Designing a minibinder against a STAS/SEC14 domain protein

How do you cover a protein surface that is partly greasy and partly polar? The site on this STAS/SEC14 domain-containing protein from Gammaproteobacteria mixes bulky tryptophans with acidic side chains, hydroxyls and backbone groups. A binder has to shield the hydrocarbon from water without stranding polar atoms that need partners. Nothing here has been made or assayed, so every structure and every effect on binding is a prediction.

The target sequence: MANEYGVFNQGTVVLEYWAGEIGLQEMLDHEREQSQDTNIKEGSIVIADCREAVFSLSESEIQSICHSTLSRVGYQQKKVAIVINPHTWDIANNYSGYSWGSGNDVLCFHSHQAACAWLELDSDNVQKRLMNLKQVCLSQESFKE

The starting binder: MKMTKEEAIKEFEKKLKEYGLKIAKIIEADDTIIYIAVNKEGSRAQLAYDSELGIAQIKIKLN

Predicted structure:
């Protein structure tokens, strides 16, 4: 399982949980799934918890993901906060740089508290919802065995 | 980008002066301070400085 997401506040807030090894295909599948999700409103804000993920992406693959996102009809975000561990800052920062040129505000944080402050979200509420997404991911993986 | 807080603020202030931007909001949470600056044309700049990691993110969007 590469990721799970939930849609909240009537489609204006998207919370994402990422775990395990994440490559190009997982990223493209995620973008396609969200672009088809009619519960997500235009201009939604996103917080993506990537602290338990390991990204296996080259710089050219990051560029491809950003170009794919920009070319998709109906996939638009105003602010995206990426919460990552310190060892993978460079990959997230590269994605942020390419996405910022497209008009989406993308910033990286080492804590969900800082991300929530930037997005003007309740950090305790977000933490509870992220824990629920983690449980969904774990239960799906157990059924595959 | 690794730098001290003072270096990050100095660089950010250079960009604010260059583009006629003024600080509109300051957010502090955990080890991060965020400055948000705008001008009358709707251009904006943001500095997010993480003191634990010594990393600055400076982003600018011009209208």
């Amino acid at each position: 399982m590469a990721n799970e997401y939930g849609v909240f506040n009537q489609g204006t807030v998207v919370l994402e949980y990422w775990a395990g090894e994440i490559g190009l295909q997982e990223m493209l599948d995620h973008e396609r799934e969200q672009s088809q999700d009619t519960n997500i409103k235009e201009g939604s804000i996103v917080i993506a918890d990537c602290r338990e993920a390991v990204f296996s992406l080259s710089e050219s693959e990051i560029q491809s993901i950003c170009h794919s996102t920009l070319s998709r009809v109906g996939y638009q975000q105003k602010k995206v906060a990426i919460v990552i561990n310190p060892h993978t800052w460079d990959i997230a920062n590269n994605y942020s740089g390419y996405s910022w040129g497209s008009g989406n505000d993308v910033l990286c944080f080492h804590s969900h508290q800082a991300a929530c402050a930037w997005l003007e979200l309740d950090s305790d509420n977000v933490q509870k919802r992220l824990m629920n997404l983690k449980q969904v991911c774990l239960s799906q993986e157990s059924f595959k065995e | 980008m690794k730098m001290t807080k003072e270096e990050a603020i100095k660089e950010f202030e250079k960009k604010l002066k260059e583009y006629g931007l003024k600080i509109a909001k300051i957010i502090e949470a955990d080890d991060t301070i965020i400055y948000i600056a705008v001008n009358k044309e709707g251009s904006r700049a943001q500095l997010a400085y993480d003191s634990e990691l010594g990393i600055a993110q400076i982003k600018i969007k011009l209208n």

The binder meets the site with four strands and their loops. Each variant is compared with the parent, the best design up to that point. Residues numbered up to 63 are the binder's, and all higher numbers belong to the target.

Q: What do I55->V and K59->F, both on strand 4, do to the starting design?

A: The modelled interface is essentially unchanged, and the parent stays. Valine rests against the target's W89 just as isoleucine does. F59 keeps the lysine's contact with W100 and extends to G97 and L107, but the broader nonpolar contact brings this pair no net benefit.

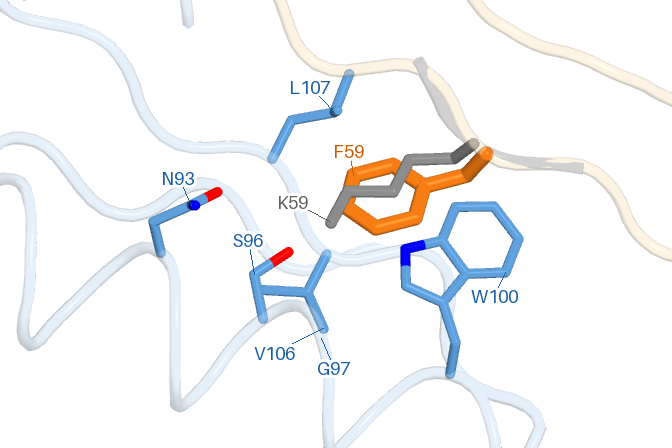
K59->F near the target's G97, W100 and L107, with the old side chain in gray, the new one in orange and target residues in blue. Throughout, dashed lines are the polar contacts of just the one model drawn; the text follows the consensus of the predictions, so the two can differ.

Q: What about Q46->A on strand 3 with L53->H in the following loop?

A: This variant is more likely to bind, by the model, and becomes the parent. Alanine gives up glutamine's hydrogen bond to W118 but still touches W100, and the binder's I27 now reaches W118. H53 keeps leucine's contact with H110 and lets go of P86. A smaller residue at 46 may let the surfaces settle together, though either mutation could be responsible.

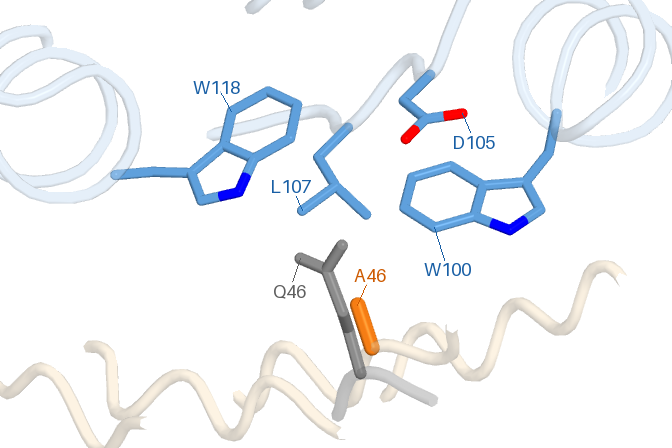
Q46->A beside the target's W100, L107 and W118.

Q: How does the new parent take A46->M and H53->S?

A: The modelled interface deteriorates, so neither is kept. Methionine adds D105 and W118 to alanine's contact with W100, while the short serine loses H110 and finds no lasting partner. Crowding at 46, the lost histidine contact, or both could be the cost.

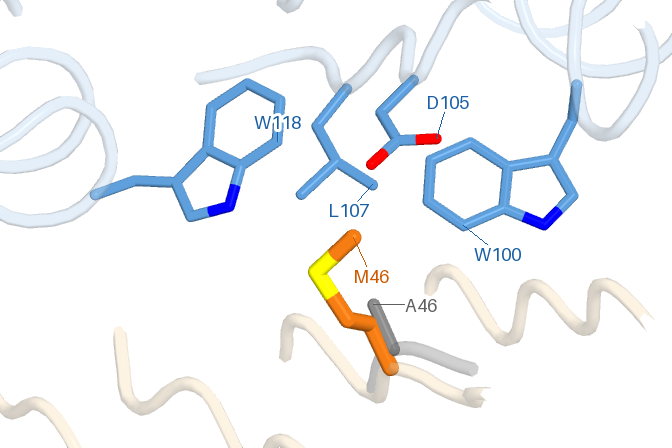
A46->M among the target's W100, D105 and W118.

Q: What happens on strand 1 with I27->Q and A29->I?

A: The variant is far less likely to bind, by the model, and is dropped. Glutamine trades nonpolar packing against A117 and W118 for a hydrogen bond to the A117 backbone. I29 presses on Q113, A114 and A117, which alanine only grazes, and the binder's D30 loses its hydrogen bond to S111. The extra bulk may prop this strand away from the target helix.

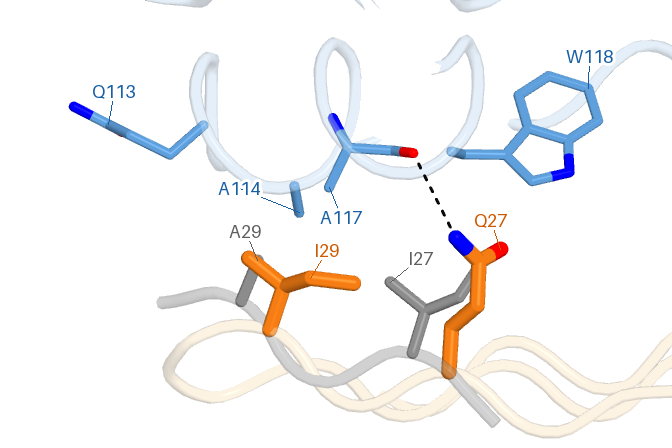
I27->Q and A29->I facing the target's Q113, A114, A117 and W118.

Q: And I55->V paired with I60->M, on strand 4?

A: The modelled interface improves, and both mutations pass into the parent. Their own contacts do not explain it: 55 still lies against W89, and 60 only brushes W100. Elsewhere, A46 gains L107, while H53 gains P86 and a hydrogen bond to H110; T32 and Q57 lose packing on F109 and C108, respectively. That suggests a small shift in how the binder sits.

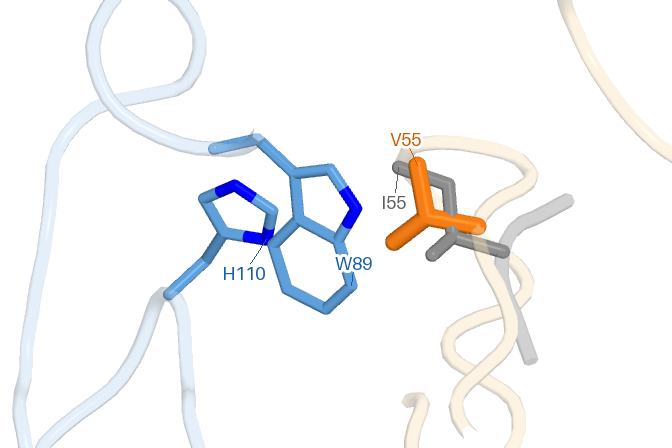
I55->V next to the target's W89 and H110.

Q: What follows from R44->Y on strand 3 and the reversal M60->I?

A: The variant is about as likely to bind, by the model, so the parent stands. Tyrosine replaces arginine's salt bridge to D105 with packing against W100 and D105 and a hydrogen bond to W118. A46 loses W100 and L107, and residue 60 remains marginal. The gains and losses may simply cancel.

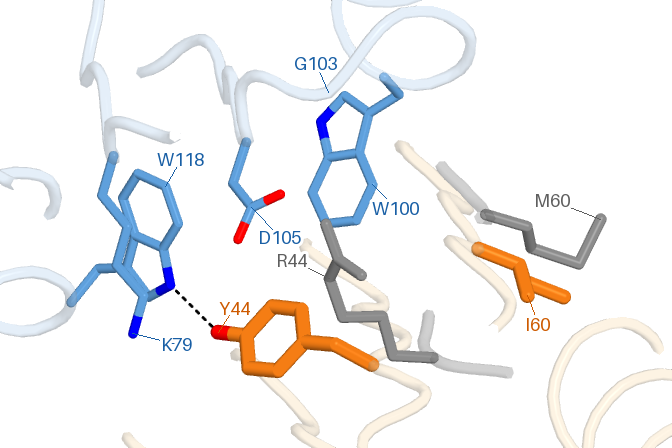
R44->Y and M60->I with the target's W100, D105 and W118.

Q: Where do K25->E on strand 1 and A46->G lead?

A: The modelled interface deteriorates sharply, and the pair is discarded. K25 forms a salt bridge with the target's E120; glutamate finds K79 instead, but sits close to the like charge of E120. Glycine removes the methyl group that contacts W100 and L107, and is generally poor at holding a strand in shape. Both are plausible costs.

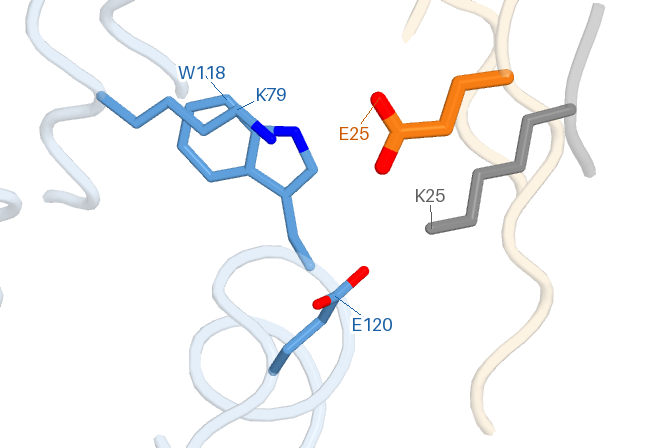
K25->E near the target's K79 and E120.

Q: What is the effect of I36->V on strand 2 and D50->N on strand 3?

A: The modelled interface holds level, and the parent is retained. I36 only skims W118, so valine has little to lose. Asparagine gives up aspartate's hydrogen bond to H110, and H53's bond to that residue disappears too. Those bonds seem dispensable, at least in this combination.

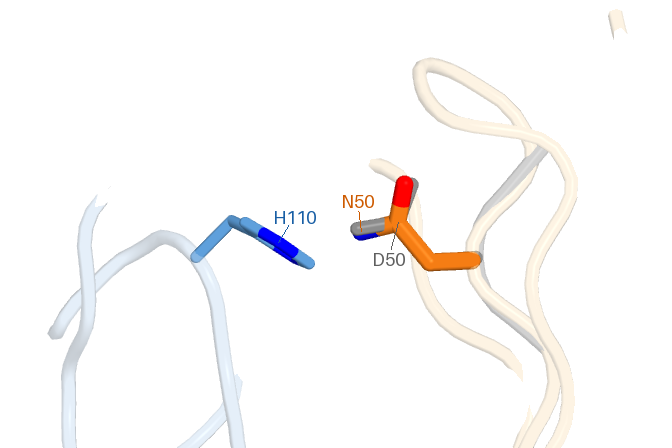
D50->N beside the target's H110.

Q: How do T32->V on strand 2 and R44->E fare?

A: By the model, this variant is less likely to bind, and it goes no further. Valine has nearly threonine's shape and touches A114 just as it does. Glutamate turns the salt bridge with D105 into a close meeting of negative charges, which makes repulsion the likelier explanation.

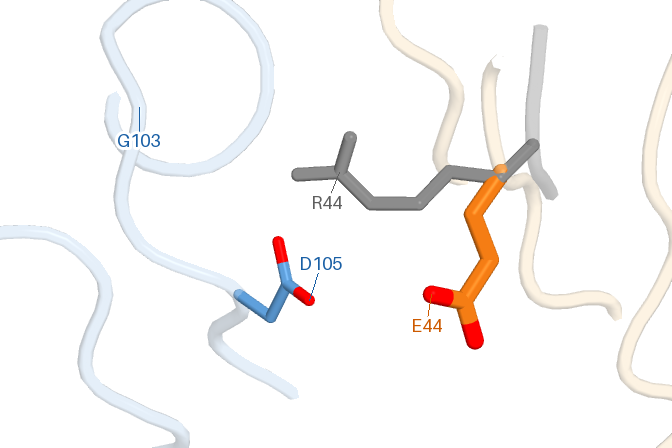
R44->E near the target's G103 and D105.

Q: What comes of I27->T together with Q57->P on strand 4?

A: The modelled interface deteriorates badly, and both are left behind. Q57 lies against W89 and L107 and hydrogen-bonds to the C108 backbone, whereas proline contacts only N93. Lacking a backbone NH, proline may also distort the strand, which would fit V55 losing W89. Threonine at 27 keeps A117 but no longer reaches W118.

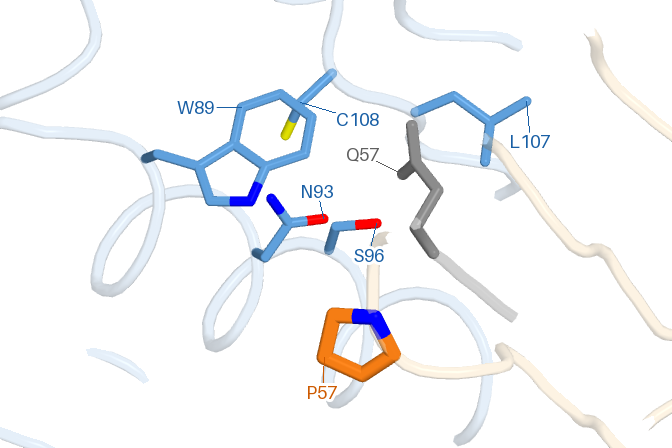
Q57->P among the target's W89, N93, L107 and C108.

Q: What about the neighbours A29->F and D30->N, where strand 1 runs into a loop?

A: The variant is less likely to bind, by the model, and is set aside. Phenylalanine spreads across Q113, A114 and A117, where alanine makes little contact, and asparagine loses aspartate's hydrogen bond to S111. As with I29, a larger residue here comes with the loss of that bond, hinting that space is limited.

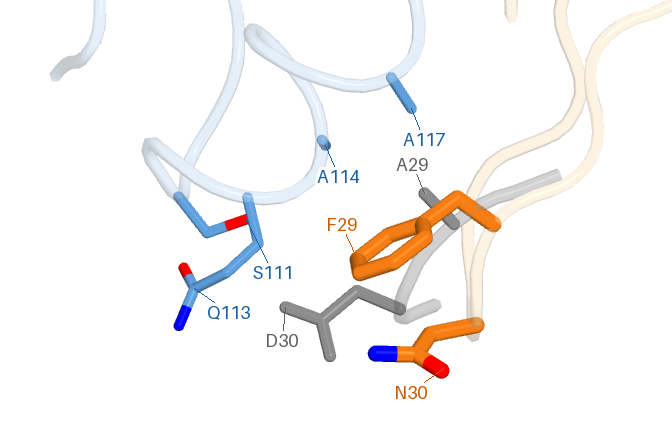
A29->F and D30->N alongside the target's S111, Q113, A114 and A117.

Q: How does the parent respond to I36->F and H53->I?

A: Its modelled interface deteriorates, so neither is adopted. F36 reaches L107 and W118, but I34 loses W118, and Q57 and K59 lose L107. The ring may be displacing existing contacts. Isoleucine at 53 keeps P86 and picks up W89, while giving up both packing and hydrogen bonding with H110.

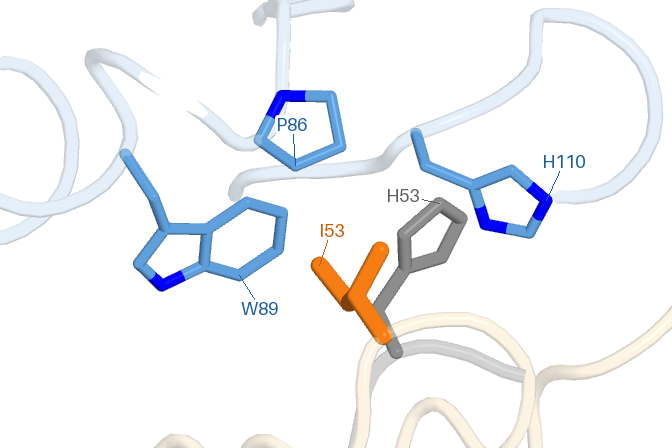
H53->I near the target's P86, W89 and H110.

Q: What happens with Q57->F and K59->F side by side on strand 4?

A: This pair is less likely to bind, by the model, and the parent stays. F57 contacts W89, A92, N93 and C108 but cannot supply glutamine's hydrogen bond to the C108 backbone. In this parent, K59 hydrogen-bonds to N93 and S96 and lies along S96, G97, W100 and L107. F59 leaves W100 for D105, L107 and W118, perhaps pushed aside by the neighbouring ring.

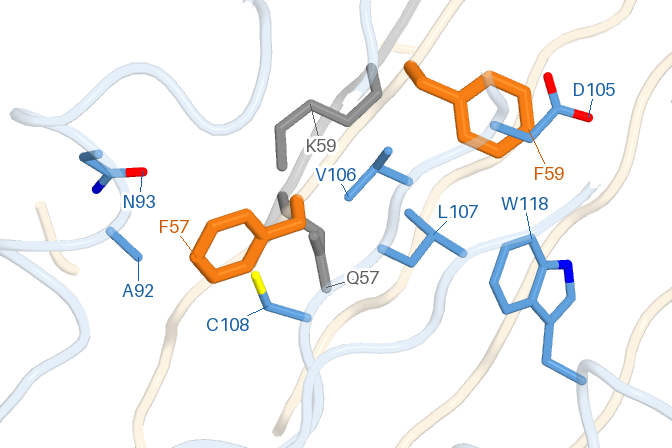
Q57->F and K59->F with the target's N93, L107, C108 and W118.

Q: And H53->V with K59->I?

A: The modelled interface deteriorates steeply, and neither is carried forward. Valine leaves P86 and H110 for W89. Isoleucine keeps W100 and L107 and adds D105 and V106, but loses the lysine's contacts with N93, S96 and G97. A46 also loses W100 and L107. A short, branched side chain at 59 may fit this surface poorly, despite being hydrophobic.

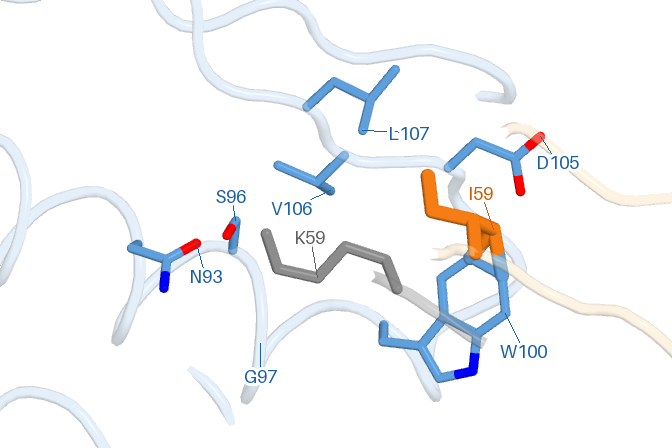
K59->I among the target's S96, W100, D105, V106 and L107.

Q: What do H53->R and K59->N do at the same positions?

A: They make the variant much less likely to bind, by the model, and are not kept. Arginine still packs against P86 and H110, without histidine's hydrogen bond. Asparagine bonds to S96 and the G97 backbone and touches W100, but loses N93 and L107. Polar contacts at 59 may be a poor substitute for covering L107, though the arginine could share the blame.

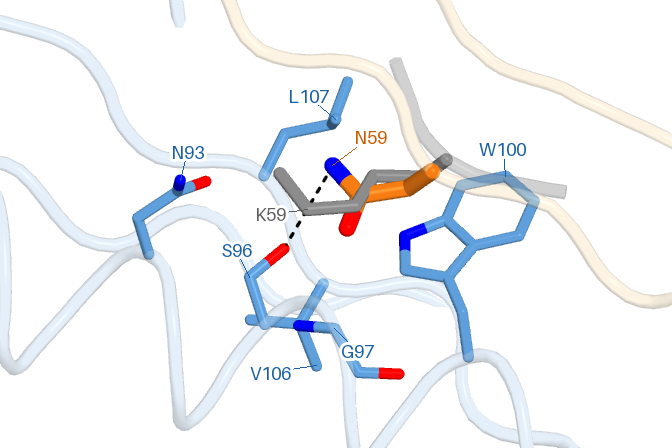
K59->N beside the target's S96, G97, W100 and L107.

Q: What results from K59->F with K61->Y, farther along strand 4?

A: The modelled interface improves, and this variant becomes the parent. F59 gives up the lysine's hydrogen bonds but covers the same S96, G97, W100 and L107 surface. K61 hardly touches W100 and G101, whereas tyrosine settles against G103, where the absence of a side chain suits a flat ring. R44 adds a hydrogen bond to the G103 backbone and packs against D105. Since K59->F brings no gain in its earlier pairings, Y61 may matter, but it is never tried alone.

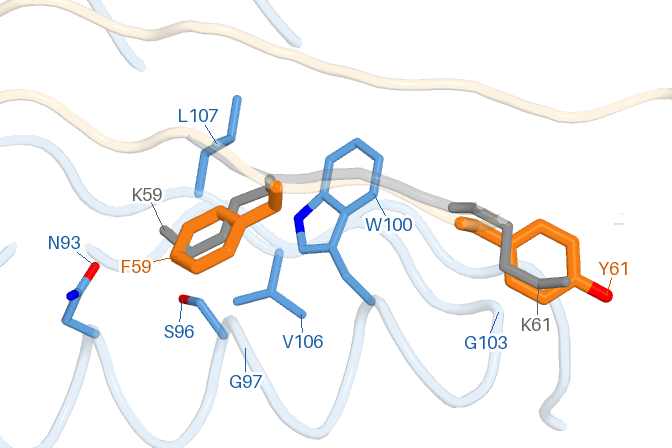
K59->F and K61->Y with the target's S96, G97, W100, G103 and L107.

Q: How do M1->F at the binder's N-terminus and A46->L fare?

A: The variant is far less likely to bind, by the model, so the parent remains. M1 only grazes W89, and phenylalanine makes no stable contact. Leucine keeps L107 but loses W100, while R44 and Y61 both lose G103. Extra bulk at 46 probably unsettles the surrounding fit.

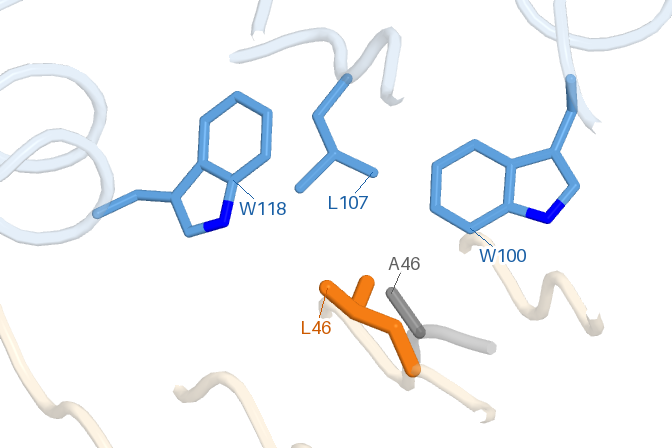
A46->L near the target's W100, L107 and W118.

Q: What about I34->R on strand 2 with A46->V?

A: The modelled interface deteriorates severely, and the pair is rejected. The model cannot place this binder reliably, so its new contacts are unknown. In the parent, I34 lies against F109 and W118, and A46 against W100 and L107. A charge in the first nonpolar patch and a branched side chain in the second could each be disruptive.

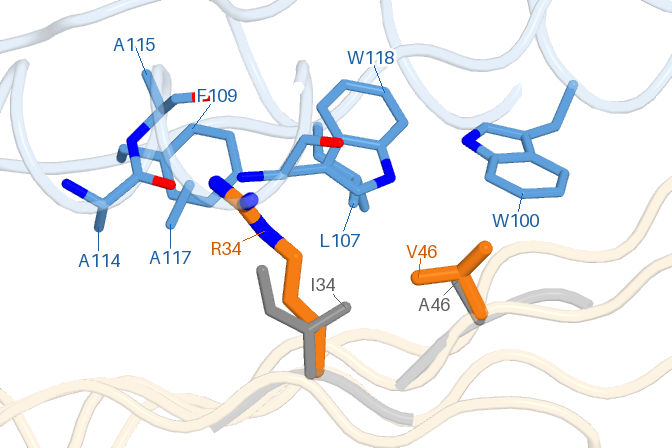
I34->R and A46->V, laid onto the parent's pose, with the target's W100, L107, F109 and W118.

The best design overall carries Q46->A, L53->H, I55->V, K59->F, I60->M and K61->Y. By the model, it is far more likely to bind than the starting binder, and its interface is predicted with confidence.

Its sequence: MKMTKEEAIKEFEKKLKEYGLKIAKIIEADDTIIYIAVNKEGSRAALAYDSEHGVAQIFMYLN

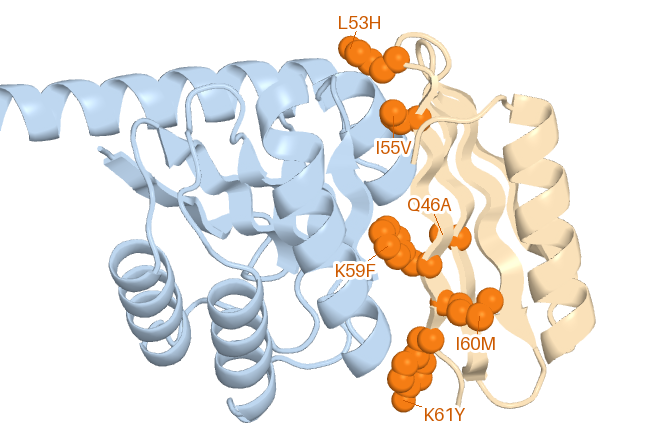
The whole final complex, with the target in pale blue, the binder in pale orange and side chains that differ from the start as orange spheres.

So what does this target want? Every mutation comes with a partner, so preferences at single positions are inferences. The predictions favor a close-fitting nonpolar centre: isoleucines at binder positions 27 and 34 against the target's A117, F109 and W118, valine at 55 against W89, and alanine at 46 against W100 and L107. Every variant that replaces this alanine, with something larger or smaller, does worse. Position 59 appears to need a side chain spanning S96, G97, W100 and L107, as lysine does and as phenylalanine does alongside a tyrosine at 61 that lies on G103.

Around that centre, the predictions favor matched polar partners: K25 opposite E120, R44 opposite D105 (with tyrosine apparently tolerated), D30 at S111, H53 against H110, and Q57 bonded to the C108 backbone. They weigh against acids at 25 or 44, polar residues at 27 or 34, and proline or phenylalanine at 57. They also discourage bulk at 29, 36 and 46, where larger side chains can touch more of the target yet leave the modelled interface worse.